# Stepwise mutation of a nanobody against a CRAL-TRIO domain-containing protein

## Sequences and binding site

The target was a CRAL-TRIO domain-containing protein from Euteleostomi, possibly shown as a single domain of the full protein. The binder was a nanobody of 126 residues. Both chains are numbered sequentially from their first residue, so the nanobody positions do not follow an antibody numbering scheme.

Target sequence: MEGLCGDDNSGRKVITFSCCRMPPSHQLNHTRLLEYLKYTLDQYVENDYTVVYFHYGLKSLNKPSLKWLQTAYKEFDRKYKKNLKALYVVHPTNFIKILWNIFKPLISHKFGKKITYLNYLSDLREHLKYDQLNIPQEVIRYHSGFS

Starting nanobody sequence: QVQLVESGGGLVQAGGSLRLSCAVSGRSADRLTVGWFRQAPGKEREFVAGIHIFIDLTYVADSAKGRFTISRDNAKNSVYLQMDSLKPEDTALYYCAAVRPGLFIGPPPPGQYDYWGQGTQVTVSS

Co-folded model of the target and the binder:
């Protein structure tokens, strides 16, 4: 997981999240991880912000439980959801798209409208300052395999 | 601010063991990522091992895997580097360093370490 990485094209802070850099789940105390994320994100989400989620590299070894994801969604203050203006899901799989649709009733309608799926890294240039992103090399190599 | 004080260095024979300690004090000491670095004469400073104190997540450099273990004391904000099967090539000045609290929880890039101790010498004789 990574932190603050520059601004989008509207001047909003960009927070990146990279699955390929997640350690194996057995090495993480997931309760402490949630507490740490709340502690560190709280100051950055006081204003409108954007999230870029790099899906590549999510494996059974490193994926969070659905229960943890539901807990995190409920535990984060209303400002985290309200001030989020865009969530870009890069290199989505059909599985993640289906998962979002299944959990859509548990997620507010306004939050769901903020999600955009991007198949190409270049699509990010239309939304944010691409050169300020710290894109993992594994994601770049994966992208270069597209024809 | 944040202060780091190393201890536990010394002279040891090859194959032996040492335990380095880093006492961490100051603002947000319980939420820092702490790393051990070493610098041998004529060489560049290199990362050895690191730990995120709050999450208890560890990272170990390839050169140290299987021989060095990093841990922390739950009661104190102290970070330990247990060094086993020491080799003469491990001879160096060992530094404790810290990354201020932030969103980064993976292995910190070398340039992210803002706080440094004065170092403790480890000398491994053949």
């Amino acid at each position: 997981m990574e932190g603050l990485c520059g601004d989008d094209n509207s001047g909003r802070k960009v927070i990146t999240f990279s699955c390929c850099r997640m350690p194996p789940s057995h090495q993480l105390n997931h309760t402490r991880l949630l507490e740490y994320l709340k502690y560190t994100l709280d100051q950055y989400v006081e204003n409108d912000y954007t999230v870029v989620y790099f899906h590549y590299g999510l494996k059974s070894l490193n994926k969070p439980s659905l229960k943890w994801l539901q807990t995190a969604y409920k535990e984060f203050d209303r400002k985290y959801k309200k001030n989020l203006k865009a969530l870009y899901v890069v290199h989505p799989t059909n599985f993640i798209k289906i998962l979002w649709n299944i959990f859509k009733p548990l997620i507010s309608h306004k939050f769901g409208k903020k999600i955009t799926y991007l198949n190409y890294l270049s699509d990010l240039r239309e939304h944010l300052k691409y050169d300020q992103l710290n894109i993992p090399q594994e994601v770049i190599r994966y992208h270069s395999g597209f024809s | 601010q944040v202060q780091l004080v190393e201890s536990g260095g010394g002279l040891v024979q090859a194959g032996g063991s040492l335990r380095l300690s880093c006492a961490v004090s100051g603002r947000s000491a319980d939420r820092l990522t702490v790393g051990w670095f070493r610098q041998a004469p004529g060489k560049e400073r290199e990362f050895v091992a690191g730990i995120h104190i709050f999450i208890d997540l560890t990272y170990v450099a390839d050169s140290a895997k299987g021989r060095f273990t990093i841990s922390r004391d739950n009661a104190k904000n102290s970070v330990y580097l247990q060094m086993d099967s020491l080799k003469p090539e491990d001879t160096a000045l060992y530094y404790c360093a810290a990354v201020r609290p932030g969103l980064f929880i993976g292995p910190p890039p070398p340039g992210q370490y803002d706080y440094w101790g004065q170092g403790t010498q480890v000398t491994v004789s053949s």

No binding was measured for any of these designs: the structures and the outcomes alike are computed predictions.

In the starting model, the nanobody sat mainly on a helical stretch of the target running from R32 to L41, with nearby loops and a strand at the edges. The surface is mixed. Y36 and Y39 offer aromatic faces, P23, L28 and L33 are hydrophobic, and R21, R32, E2 and E35 carry charge. In CDR1, binder S28 hydrogen-bonded to target Y39, and R31 lay against Y36 and Y39. CDR2 contributed H52, F54, I55 and L57, while CDR3 contributed G102, L103 and I105. Each round below introduced one or more mutations into the reference, the best design up to that point.

## Round 1: H52F

Binder H52, in CDR2, rested against target Y36. Phenylalanine kept an aromatic ring there but removed the polar, ring-nitrogen character of histidine. The mutant underperformed the reference in silico, and the reference was retained. The model gave no reliable placement for the mutated complex, so its contacts could not be read. One possible reason is that a purely hydrophobic ring is a poorer partner for this tyrosine than a polar one.

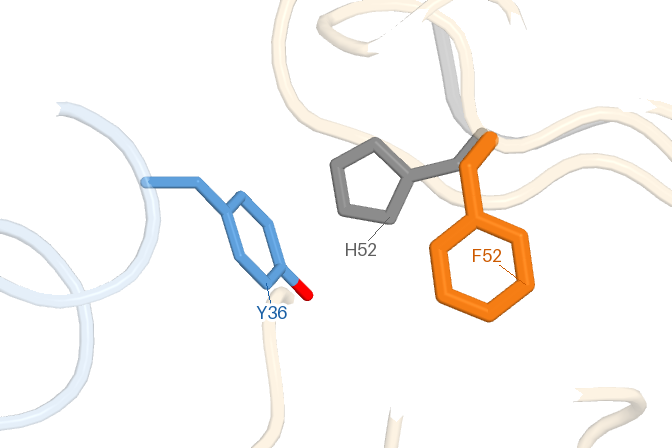
Close-up of H52F, with the old side chain in gray, the new one in orange and target residue Y36 in blue. In every panel, a dashed line is a polar contact in that particular model; some don't hold up in repeat predictions, and the text doesn't count them.

## Round 2: F54D

Binder F54, also in CDR2, lay against target R32, E35 and Y36, and its backbone hydrogen-bonded to R32. Aspartate replaced the large aromatic ring with a short, negatively charged group. The mutation was predicted to impair binding severely, so the reference did not change. Again, no dependable pose emerged. The loss of aromatic bulk beside Y36, together with a negative charge near E35, probably contributed.

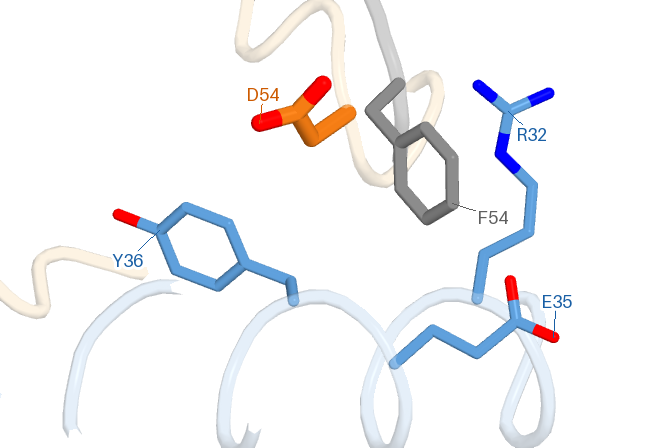
Close-up of F54D with target residues R32, E35 and Y36.

## Round 3: L57Y

Near the end of CDR2, binder L57 filled a hydrophobic patch formed by target P23, L28 and the carbon chain of Q27. Tyrosine is larger and aromatic, with a polar hydroxyl. The predicted effect was neutral, and the mutation was not carried forward. Y57 touched the same three residues. Elsewhere, binder P109 gained contact with target R21, while S28 lost its hydrogen bond to Y39. The patch apparently tolerates a larger side chain that remains partly hydrophobic.

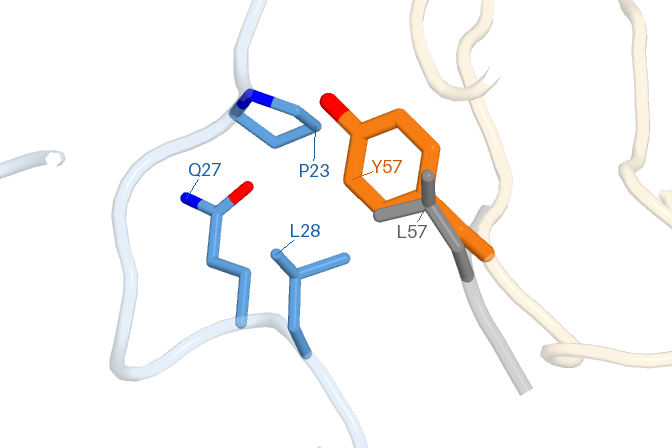
Close-up of L57Y with target residues P23, Q27 and L28.

## Round 4: G102T

Binder G102, in CDR3, had no side chain to offer, but its backbone hydrogen-bonded to target Y36. Threonine added a small, branched, polar side chain. Predicted binding was essentially unchanged, and the reference stayed in place. The backbone hydrogen bond to Y36 survived, which may be why the substitution made so little difference.

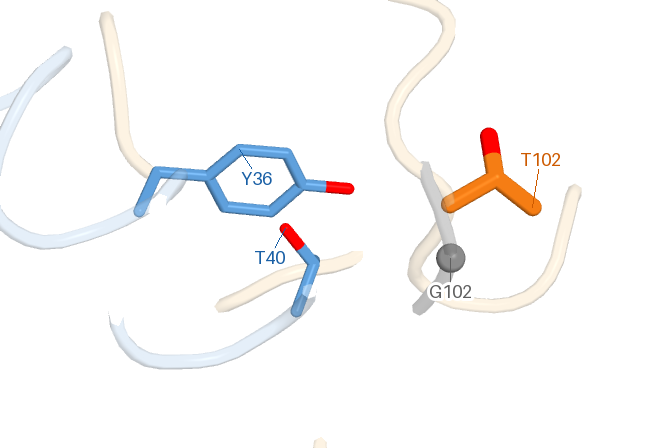
Close-up of G102T with target residues Y36 and T40.

## Round 5: G102S

The same glycine was next replaced with serine, which is smaller than threonine but also carries a hydroxyl. The contact at stake was again the backbone hydrogen bond to target Y36. In silico, the mutant performed on a par with the reference, which was kept. S102 preserved the hydrogen bond and added no other listed contact, so the likely explanation is the same as for threonine.

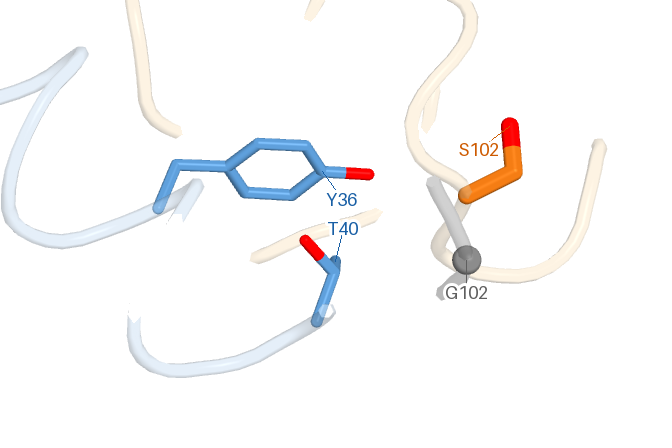
Close-up of G102S with target residues Y36 and T40.

## Round 6: H52A

This round returned to binder H52 and its contact with target Y36. Alanine removed the ring altogether, leaving only a methyl group. The mutation was expected to hurt binding badly, and the reference remained as before. The model offered no trustworthy pose. Losing both the bulk and the aromatic surface facing Y36 is a plausible cause.

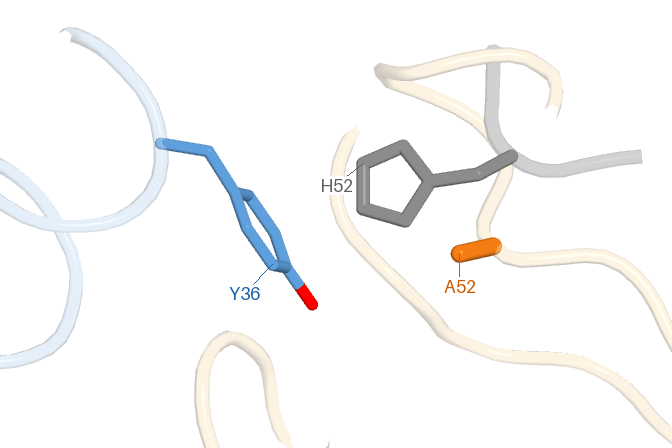
Close-up of H52A with target residue Y36.

## Round 7: F54L

Binder F54, with its contacts to target R32, E35 and Y36, was changed to leucine. This kept a hydrophobic side chain but gave up the aromatic ring. The predicted effect was strongly negative, and the mutation was dropped. No confident arrangement was available to show which contacts, if any, persisted. Since an uncharged, greasy replacement also fared badly, the aromatic ring itself may matter here, not just hydrophobicity.

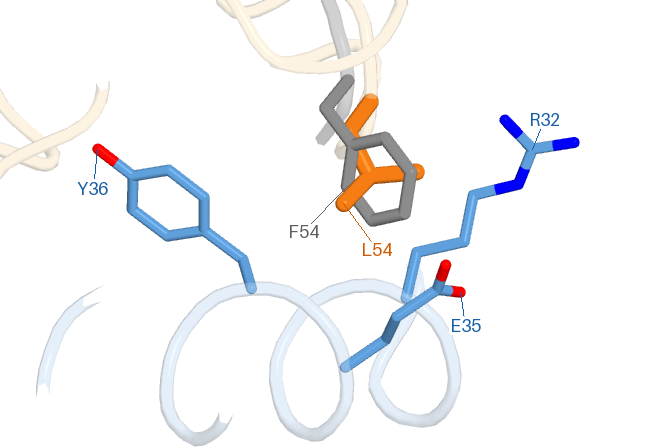
Close-up of F54L with target residues R32, E35 and Y36.

## Round 8: L57E

Binder L57 was revisited, this time with glutamate placing a negative charge against the patch of target P23, Q27 and L28. The mutation was predicted to weaken binding greatly, so the reference was untouched. The complex could not be placed reliably. A charged group is likely to pay a penalty when buried against proline and leucine, with no positively charged partner among these neighbors.

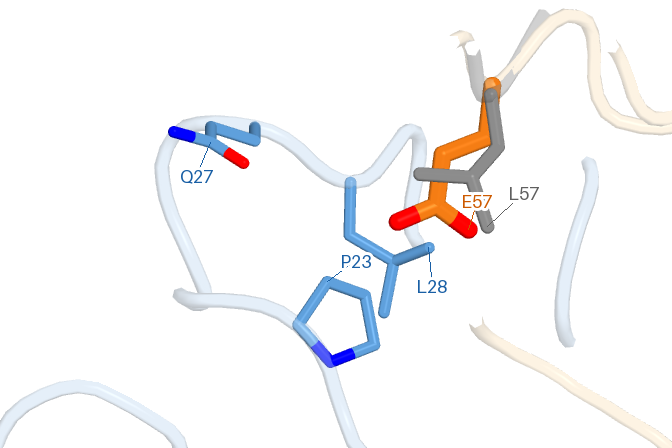
Close-up of L57E with target residues P23, Q27 and L28.

## Round 9: F104D

Binder F104, in CDR3, made only marginal contact with target E2. Aspartate exchanged this large hydrophobic ring for a small acidic group. The mutant outperformed the reference in silico and became the new reference. D104 formed a salt bridge with target R21, and the backbone of binder P107 gained a hydrogen bond to the same arginine. The hydrogen bond from S28 to Y39 was lost. Pairing opposite charges at R21 is the most likely source of the gain.

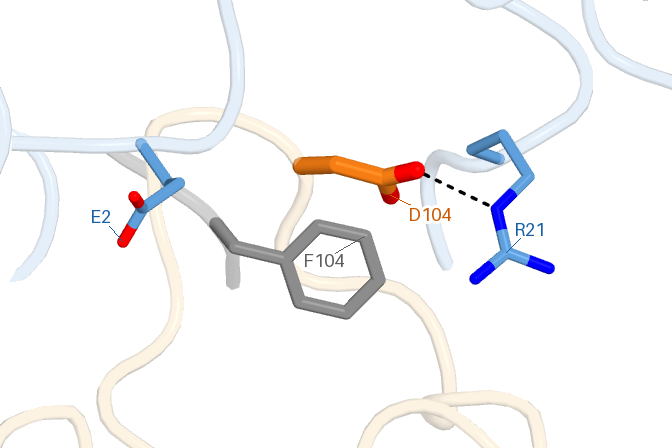
Close-up of F104D with target residues E2 and R21.

## Round 10: G106S

Binder G106, two residues beyond the new D104, just brushed target R21. Serine added a small polar side chain. Compared with the updated reference, the mutant was predicted to bind less well, and it was not adopted. S106 still made only slight contact with R21. Binder I55 gained contact with L33, and L103 with G3, but D104 no longer lay against R21, I105 left M22, and P107 lost its backbone hydrogen bond to R21. Even a small side chain may disturb how this loop meets the arginine.

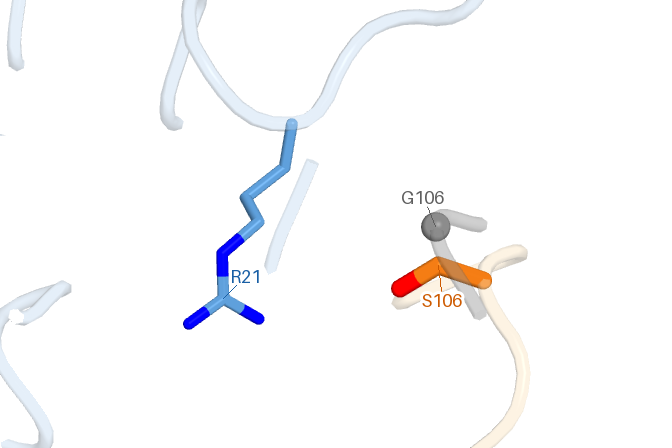
Close-up of G106S with target residue R21.

## Round 11: L57I

Binder L57 was replaced with isoleucine, which has the same size and hydrophobicity but branches closer to the backbone. The mutant underperformed in silico, leaving the reference as it was. I57 still met target P23, Q27 and L28, and binder I55 even gained contact with L33. The contacts therefore do not explain the decline; a less suitable side-chain shape is one possibility.

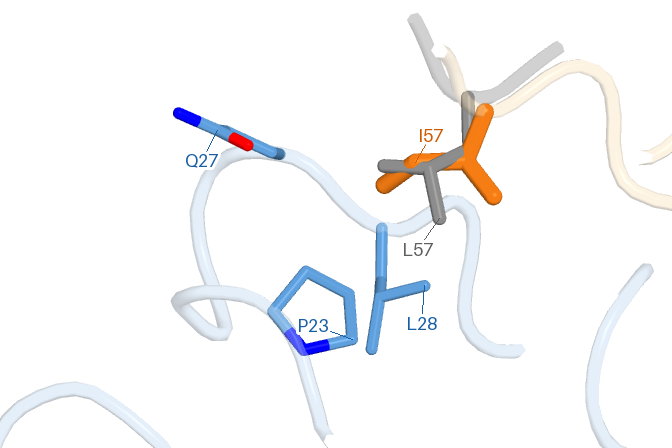
Close-up of L57I with target residues P23, Q27 and L28.

## Round 12: R31G

In the current reference, binder R31, in CDR1, lay against target Y39. Glycine removed both its long side chain and its positive charge. No clear change in binding was predicted, and the mutation was set aside. G31 made no lasting contact with the target, and the salt bridge between D104 and R21 disappeared. In return, F54 reached Y39, and both L103 and D104 touched F17. These gains may have offset the losses.

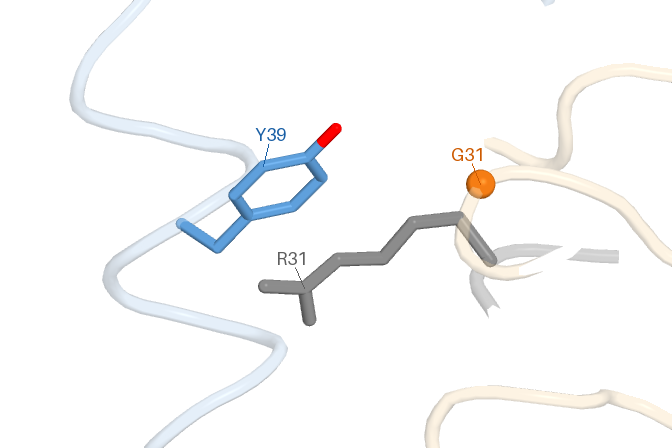
Close-up of R31G with target residue Y39.

## Round 13: R31T

The same arginine was changed to threonine, which is also uncharged but retains a short side chain. The mutation was predicted to improve binding and was carried forward, making F104D+R31T the new reference. T31 kept the contact with target Y39 that glycine had given up, while binder I105 lost its contact with Y36. Keeping that contact may explain why threonine fared better than glycine, but the contacts do not show why it surpassed arginine.

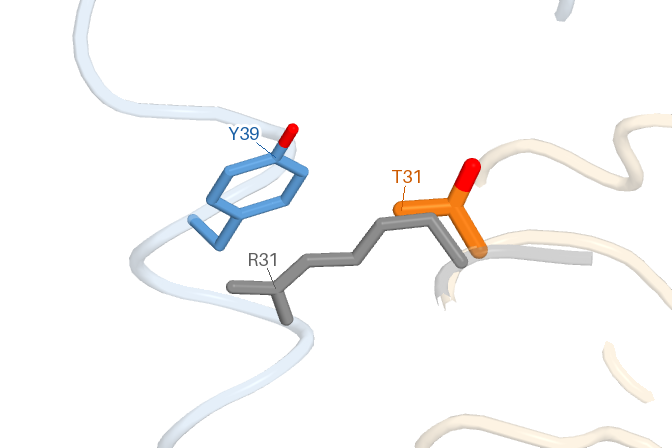
Close-up of R31T with target residue Y39.

## Round 14: G102S

Serine at binder position 102 was tested again, now in the F104D+R31T background. As before, the glycine backbone hydrogen-bonded to target Y36. This time the predicted effect was negative, and the glycine was kept. S102 retained that hydrogen bond and also touched L4. D104 gained a hydrogen bond to the backbone of S18, and I105 gained contacts with L33 and Y36, but P107 lost its backbone hydrogen bond to R21. That loss may have contributed, although the contacts as a whole do not settle the matter.

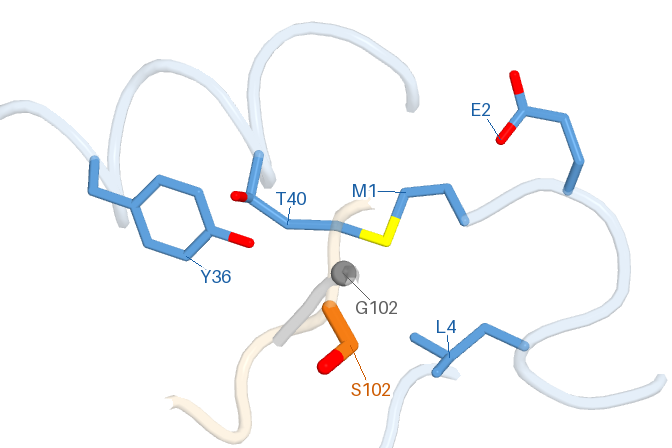
Close-up of G102S in the updated background with target residues M1, E2, L4, Y36 and T40.

## Round 15: F54Y+I105L+P108T

Three mutations were made together. Binder F54 contacted target R32, E35 and Y36, and its backbone hydrogen-bonded to R32; tyrosine kept the ring and added a hydroxyl. I105 lay against M22 and P23, and leucine changed its shape but not its hydrophobic nature. P108 barely met R21, and threonine made that position polar. The combination was predicted to strengthen binding and replaced the reference. Y54 preserved all the listed contacts of F54, L105 kept M22 but lost P23, and T108 had no stable contact. S28 regained its hydrogen bond to Y39, while L103 lost T40. The contribution of each mutation cannot be separated.

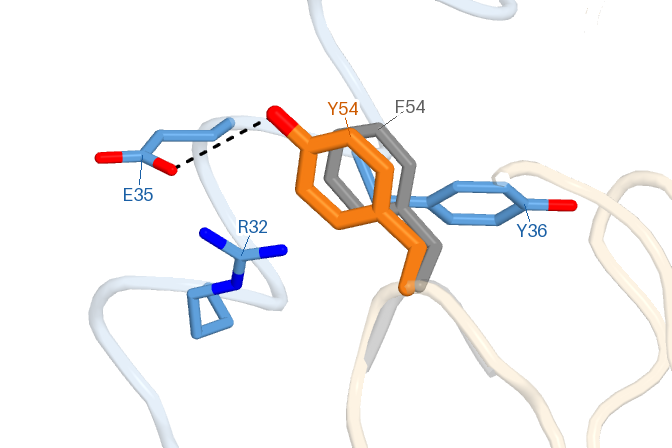
Close-up of F54Y, from the triple mutant, with target residues R32, E35 and Y36.

## The final design

The Round 15 design was the best overall, with a large predicted improvement over the starting nanobody. It carried R31T+F54Y+F104D+I105L+P108T.

Final nanobody sequence: QVQLVESGGGLVQAGGSLRLSCAVSGRSADTLTVGWFRQAPGKEREFVAGIHIYIDLTYVADSAKGRFTISRDNAKNSVYLQMDSLKPEDTALYYCAAVRPGLDLGPTPPGQYDYWGQGTQVTVSS

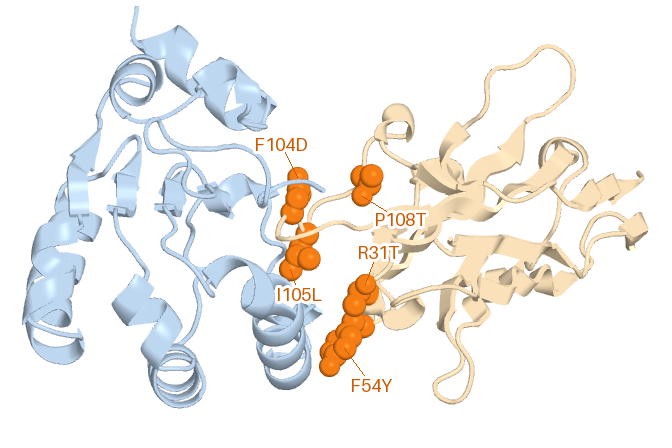
The whole final complex, with the target in pale blue, the binder in pale orange and the side chains that differ from the start as orange spheres.

## What this target wants from a binder

The predictions favor a binder centered on target Y36, with support from Y39, R32, R21 and the patch around P23 and L28. At binder position 54, they favor an aromatic side chain: aspartate and leucine were both heavily penalized, whereas tyrosine appeared in a successful combination, though its own effect is unproven. Histidine remained the best choice tested at position 52, ahead of phenylalanine and alanine.

Position 57 calls for a hydrophobic side chain of suitable shape. Leucine served well, tyrosine was tolerated, isoleucine was worse, and glutamate was much worse. Near R21, an acidic residue at position 104 is favored, while glycine at 106 is better left alone than changed to serine. Glycine is also the safer choice at 102, where serine was neutral in one background and unfavorable in another. At position 31, threonine was preferred to arginine, and glycine brought no clear change.

The main things to avoid are negative charge against the Y36 surface or the P23 and L28 patch, and loss of the rings at positions 52 and 54. The benefits of leucine at 105 and threonine at 108 remain uncertain, because neither was tested alone.